An aspartate, set in a short loop between two strands, marks the binding site on the bacterial UPF0235 protein G0Q06_12725. The binder is an antibody Fv. None of its versions has been made or tested, so all structures and binding effects here are predictions.

Target sequence: MSRRISVRVIPNAGRDQVVGLHDGVLKIKLQAVPEDGKANKALCELLAKHFGCLKRKVTIVAGEKSRNKVIEVPGEISLL

Starting Fv: VH: EVQLVESGGGLVQPGGSLRLSCAASGFTISNNFIHWVRQAPGKGLEWVARISLYEGTINYADSVKGRFTISADTSKNTAYLQMNSLRAEDTAVYYCARADRYVDGYTFDYWGQGTLVTVSS VL: DIQMTQSPSSLSASVGDRVTITCRASQDFDGFLAWYQQKPGKAPKLLIYSNKLLESGVPSRFSGSGSGTDFTLTISSLQPEDFATYYCQQTGIIPPTFGQGTKVEIK

Folding the sequences together gives this model.
Amino acid sequence: MSRRISVRVIPNAGRDQVVGLHDGVLKIKLQAVPEDGKANKALCELLAKHFGCLKRKVTIVAGEKSRNKVIEVPGEISLL
Amino acid sequence: EVQLVESGGGLVQPGGSLRLSCAASGFTISNNFIHWVRQAPGKGLEWVARISLYEGTINYADSVKGRFTISADTSKNTAYLQMNSLRAEDTAVYYCARADRYVDGYTFDYWGQGTLVTVSS
Amino acid sequence: DIQMTQSPSSLSASVGDRVTITCRASQDFDGFLAWYQQKPGKAPKLLIYSNKLLESGVPSRFSGSGSGTDFTLTISSLQPEDFATYYCQQTGIIPPTFGQGTKVEIK
């Protein structure tokens, strides 16, 4: 059982941060630059830490090359 | 099971008013986005208004701004569309639709059956 | 406002045919695209969300693709129950806007 959430990534931020929901989209700030998968790796690591789950269980299912992404997480986690 | 049931449609003269209701079951409207989307006979879909109780925000299409008011009553799990100063071009089936607060606030995963509003002399 | 233009406006096809419907935005809306199916006298039904993700219970013969301003809905093998009107919708800029619709008829 898994859940899908939409995120919007703001790259080149001062720090990695889960900002909050805005119009049904989870706003995320990342220090990583938006190139060659570095931002995507940082995003999944940040969300795994935020939700308290294994980072391998946080996957991008849509929007891999976009700031607007859909993320799949374990269904048992608590969402905000 | 998730359901949305619209009511309150009917025939009204230009300049008149109607209030539409959208009774929700199977989910809590305070945790979701509720939209009104309309479809003129034989025509496509037009977004009308949105309310988010979670975010405390409301938005309207320009075509209805100042004439329509969207609202909600959480104790009845019901959203409303107050339509004033109605015009012939407001004639349509009005759908109530839900957007999940975690997936996309403008993607409509559940729709009601619609209620017909006819504005005619 | 973002104008969404579908092609074609209508088509006739046989059961088993591959059907492709395109949707073009007047400009990039920095958001997601949804596809809906609507049968006469019924409400629209969500098929595809976030450009390519299948809504629960939607048959795998439906698929979505595209990004930016150009998007495609494909039905890999048309079935009798797929005769309907299909709408695309952008979700990125208020007001959310729909394409004019594509009517799929049985030949």

Numbering is sequential along each chain. At the start, heavy-chain Arg50 forms a salt bridge with that aspartate, Asp23, while the third heavy-chain loop pairs with the backbone of target Ser6. The light chain covers target Val61, Ala62 and Asn68 through Val70. Each step modifies the best design so far, called the reference.

With heavy-chain R50D+Y54F+G105A, predicted binding falls far short of the reference. The swaps remove the charge facing target Asp23 and add a methyl where Gly105 bonds to its backbone. The variant has no reliable placement, so the cause is uncertain.

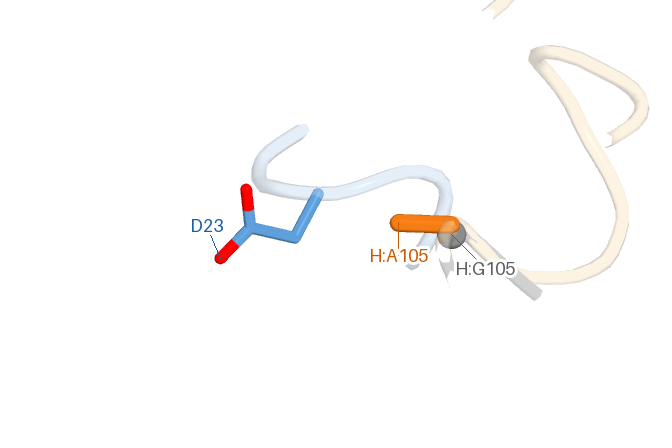
Heavy-chain G105A beside target Asp23, with the old side chain gray, the new orange and the target blue. Only one of the repeated predictions is pictured each time, with dashes for its possible hydrogen bonds; a bond that most other predictions lack is treated as absent in the text.

In the heavy-chain R50L+V103A+G105D variant, modelled recognition is much poorer. Leucine cannot replace the Arg50 salt bridge, and the new aspartate may repel target Asp23, though no dependable structure emerges to confirm this.

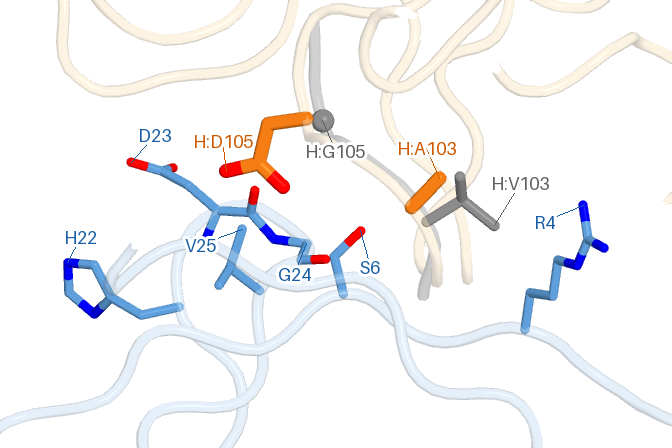
Heavy-chain G105D+V103A, laid onto the reference pose, near target Arg4, Ser6 and His22 through Val25.

Heavy-chain Y102F+D104G gives a tighter predicted grip and becomes the reference. Phe102 keeps the packing against target Leu21 and Leu79, giving up the tyrosine's hydrogen bond. Where Asp104 only grazed the target, Gly104 bonds backbone to backbone with target Gly24. Added flexibility, or less negative charge near target Asp23, may help.

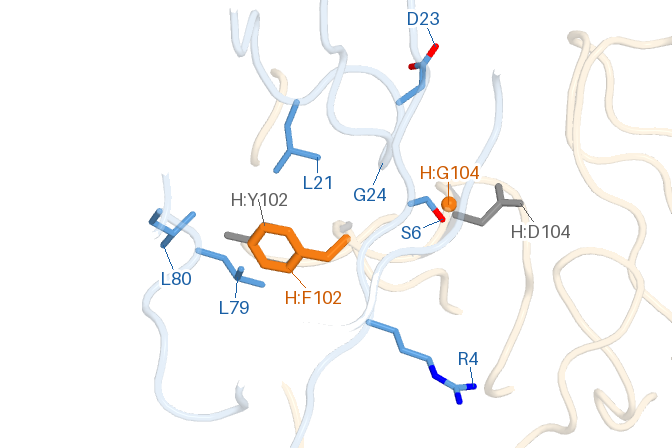
Heavy-chain Y102F+D104G with target Ser6, Leu21, Asp23, Gly24 and Leu79.

The heavy-chain F33A+G104A+G105A variant underperforms the reference in computed binding. Ala33 cannot reach target Asp23 and Gly24 as the phenylalanine did, and both glycines' backbone bonds to that loop disappear. A new bond from Ala104 to target Ser6 apparently does not compensate.

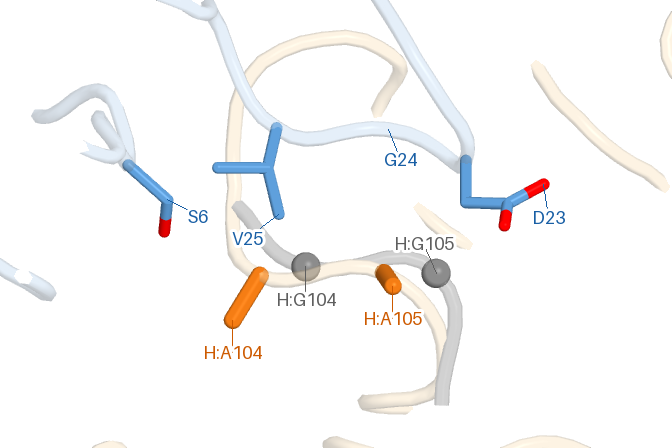
Heavy-chain G104A+G105A with target Ser6, Asp23, Gly24 and Val25.

With heavy-chain Y54D+G104I and light-chain F32H, recognition is predicted to be far poorer. Tyr54 had rested against target Leu21, and Phe32 against target Asn68, Lys69 and Val70. No convincing complex results; polar replacements may weaken both patches, and isoleucine may crowd the glycine's place.

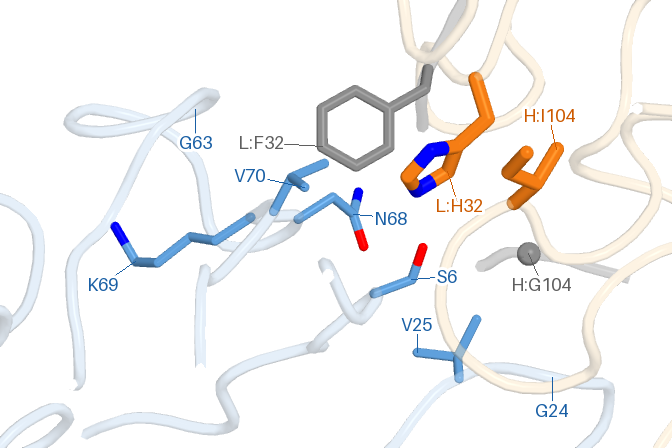
Light-chain F32H and heavy-chain G104I with target Ser6, Gly24 and Asn68 through Val70.

Heavy-chain R101L+F102S tightens the modelled grip and is carried forward. Arg101 had leaned on target Leu80. Leu101 instead takes over the backbone pairing with target Ser6 and lies against Leu21 and Val25, a natural match for an aliphatic side chain, while heavy-chain Ser102 meets target Arg4. The gain comes despite loss of the heavy-chain Arg50 salt bridge.

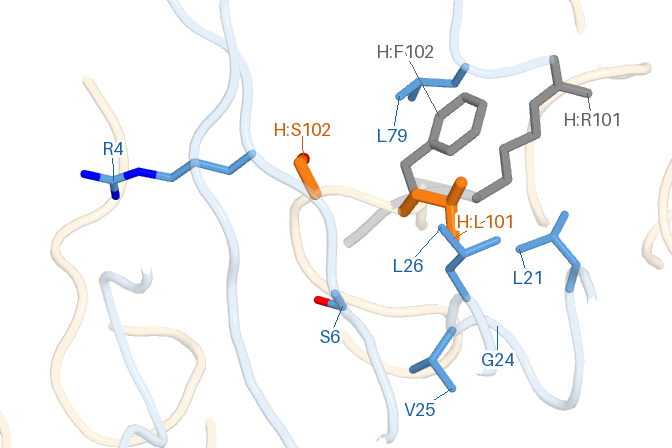
Heavy-chain R101L+F102S with target Arg4, Ser6, Leu21, Val25 and Leu79.

With heavy-chain L101Y+S102A+G104N, predicted binding trails the reference. Tyr101 reaches target Arg3 and Leu80 but leaves Val25, and the pairing with target Ser6 shifts to heavy-chain Ala102. The ring may be too large for the leucine's seat. The heavy-chain Arg50 salt bridge returns without rescuing the variant.

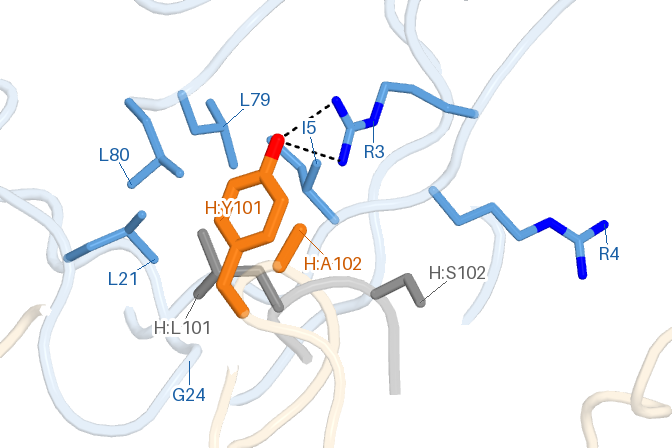
Heavy-chain L101Y+S102A, with the reference laid onto the new pose, near target Arg3, Leu21 and Leu80.

For heavy-chain Y54N+S102T with light-chain L53E, computed recognition is much poorer. Tyr54 had covered target Leu21 and Leu80, and Leu53 target Val61, Ala62 and Val70. An amide and a carboxylate probably suit these nonpolar surfaces badly, but the variant cannot be placed reliably.

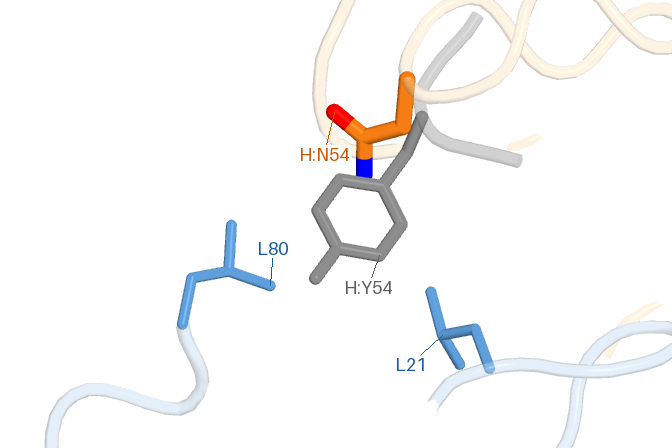
Heavy-chain Y54N, laid onto the reference pose, beside target Leu21 and Leu80.

Heavy-chain G104A with light-chain Y49N leaves the expected grip far looser. In the reference, Gly104 hydrogen-bonds to target Ser6 and Tyr49 to target Arg4. Asparagine may be too short and alanine may constrain the loop, although the new contacts remain unresolved.

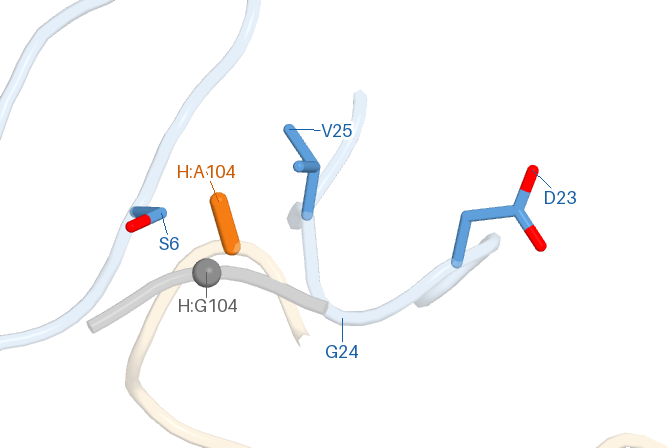
Heavy-chain G104A with target Ser6, Asp23, Gly24 and Val25.

Heavy-chain F33S+L101V with light-chain I94A outperforms the reference in predicted binding and replaces it. Val101 retains the leucine's bonds to target Ser6 and extends its packing to target Leu79. Ser33 gives up contact with target Gly24, and Ala94 replaces a marginal residue. Valine may fit better, but its contribution is not isolated.

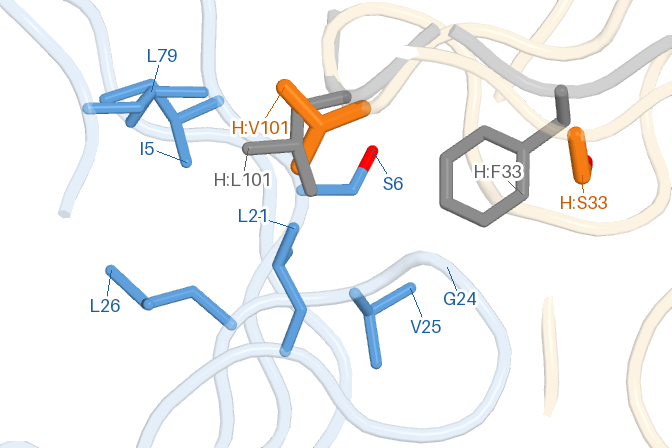
Heavy-chain L101V+F33S with target Ser6, Leu21, Gly24, Val25 and Leu79.

In the heavy-chain V101Q+Y106F variant, modelled recognition is far poorer, and no trustworthy arrangement emerges. Tyr106 only brushed target Asp23, so the likelier cause is a polar glutamine where valine sat among target Leu21, Val25 and Leu79.

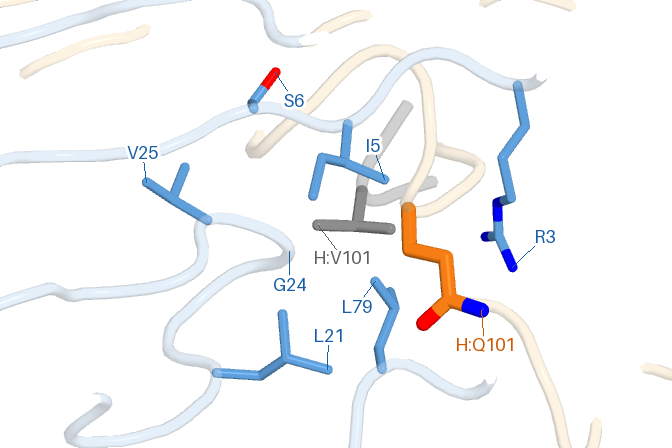
Heavy-chain V101Q with target Ser6, Leu21, Val25 and Leu79.

With heavy-chain S102L and light-chain F32N, the predicted grip is much looser. Leu102 trades the serine's contact with target Arg4 for Arg3, Ile5 and Leu79, and takes the Ser6 pairing from heavy-chain Val101. Light-chain Asn32 retains only target Asn68 from the phenylalanine's broad patch. Either change could be responsible.

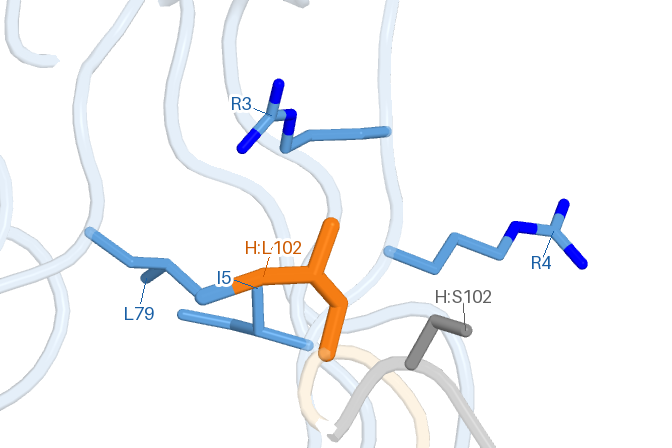
Heavy-chain S102L with target Arg3, Arg4, Ile5 and Leu79.

Light-chain D30E+G31D+S50A surpasses the reference in computed binding and is kept. Asp30 had formed salt bridges with target Arg8 and Arg67; the longer Glu30 instead hydrogen-bonds along target Ser66, Arg67 and Asn68. Light-chain Asp31 settles against target Ser66, and the backbone of light-chain Phe29 gains a bond to target Asn68, while Ala50 stays peripheral. A closer fit to this loop may outweigh the lost charge pairs.

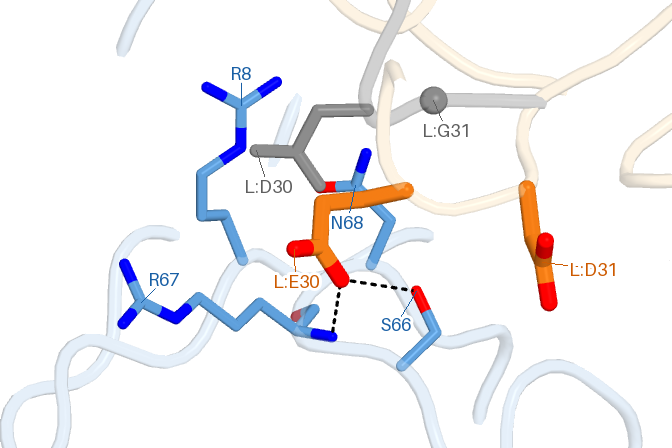
Light-chain D30E+G31D with target Arg8, Ser66, Arg67 and Asn68.

In the heavy-chain Y54R+V103F+G105R variant, predicted recognition is much poorer. Contacts at positions 54 and 103 change little. Arg105 forms a salt bridge with target Asp23, but heavy-chain Arg50 loses its own, which the reference had regained. Arg105 also forfeits the glycine's backbone bond to target Gly24 and approaches target Arg8, where repulsion is plausible.

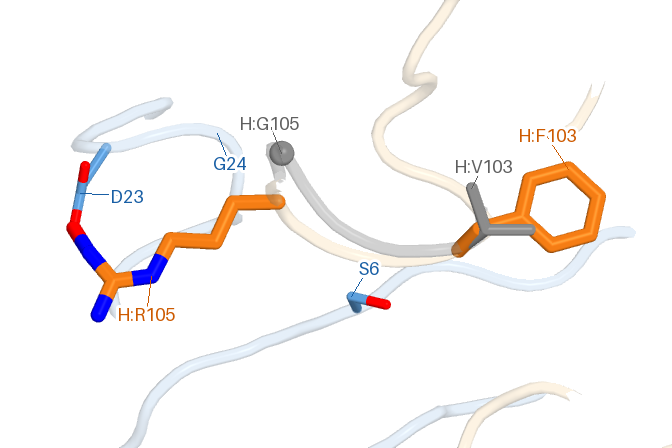
Heavy-chain G105R+V103F with target Ser6, Asp23 and Gly24.

Heavy-chain E55K+S102D with light-chain F32N makes the modelled grip far looser. Despite its like charge, Glu55 had hydrogen-bonded to the backbone of target Asp23 and Gly24. Lysine probably cannot substitute, but the light-chain ring is also gone, and no credible complex separates these effects.

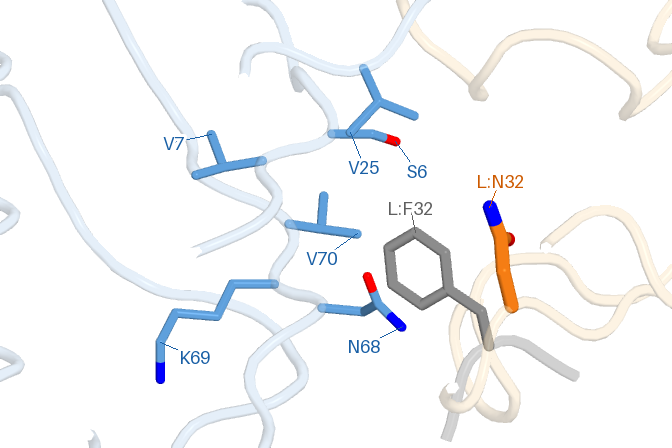
Light-chain F32N with target Ser6, Asn68, Lys69 and Val70.

With heavy-chain E55T+G104D, predicted binding falls far below the reference. Threonine may be too short for the glutamate's bonds to the target backbone, and Asp104 returns an acid to the neighborhood of target Asp23. Without a settled pose, both explanations are tentative.

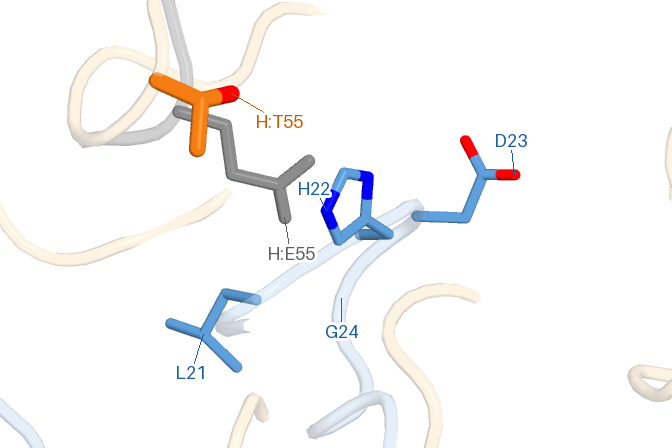
Heavy-chain E55T, laid onto the reference pose, near target Leu21 through Gly24.

The best design overall combines heavy-chain F33S+R101V+Y102S+D104G with light-chain D30E+G31D+S50A+I94A. It is predicted to bind far better than the starting Fv, through a confidently modelled interface.

Final Fv: VH: EVQLVESGGGLVQPGGSLRLSCAASGFTISNNSIHWVRQAPGKGLEWVARISLYEGTINYADSVKGRFTISADTSKNTAYLQMNSLRAEDTAVYYCARADVSVGGYTFDYWGQGTLVTVSS VL: DIQMTQSPSSLSASVGDRVTITCRASQDFEDFLAWYQQKPGKAPKLLIYANKLLESGVPSRFSGSGSGTDFTLTISSLQPEDFATYYCQQTGIAPPTFGQGTKVEIK

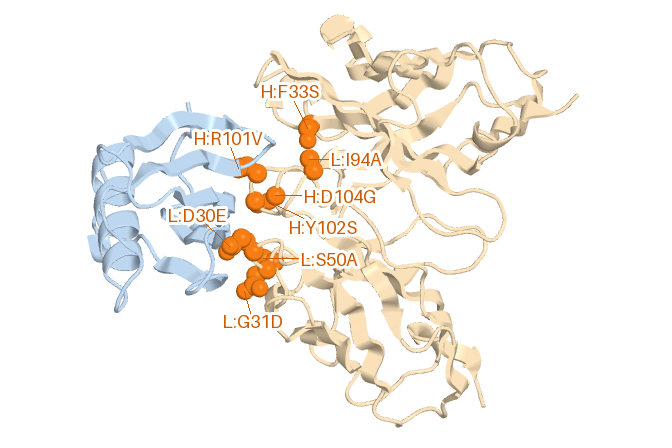
The whole final complex, with the target pale blue, the binder pale orange and side chains that differ from the start as orange spheres.

The predictions favor a third heavy-chain loop that pairs with the backbone of target Ser6 and sets a compact aliphatic residue at position 101 against target Leu21 and Leu79, followed by serine at 102 and glycines at 104 and 105. They favor heavy-chain Arg50 and Glu55 at the target's Asp23 loop, although the salt bridge can be traded away, and heavy-chain Tyr54 over target Leu21 and Leu80. On the light chain, they favor Glu30 along the target's Ser66 loop, Tyr49 at target Arg4, and aromatic Phe32 and nonpolar Leu53 around target Val70.

They disfavor larger residues in place of the two glycines, long polar or aromatic residues at heavy-chain 101, and polar replacements at heavy-chain 54 or light-chain 32 and 53. Because every step combines swaps, these preferences describe patterns across designs, and no single swap's effect is established.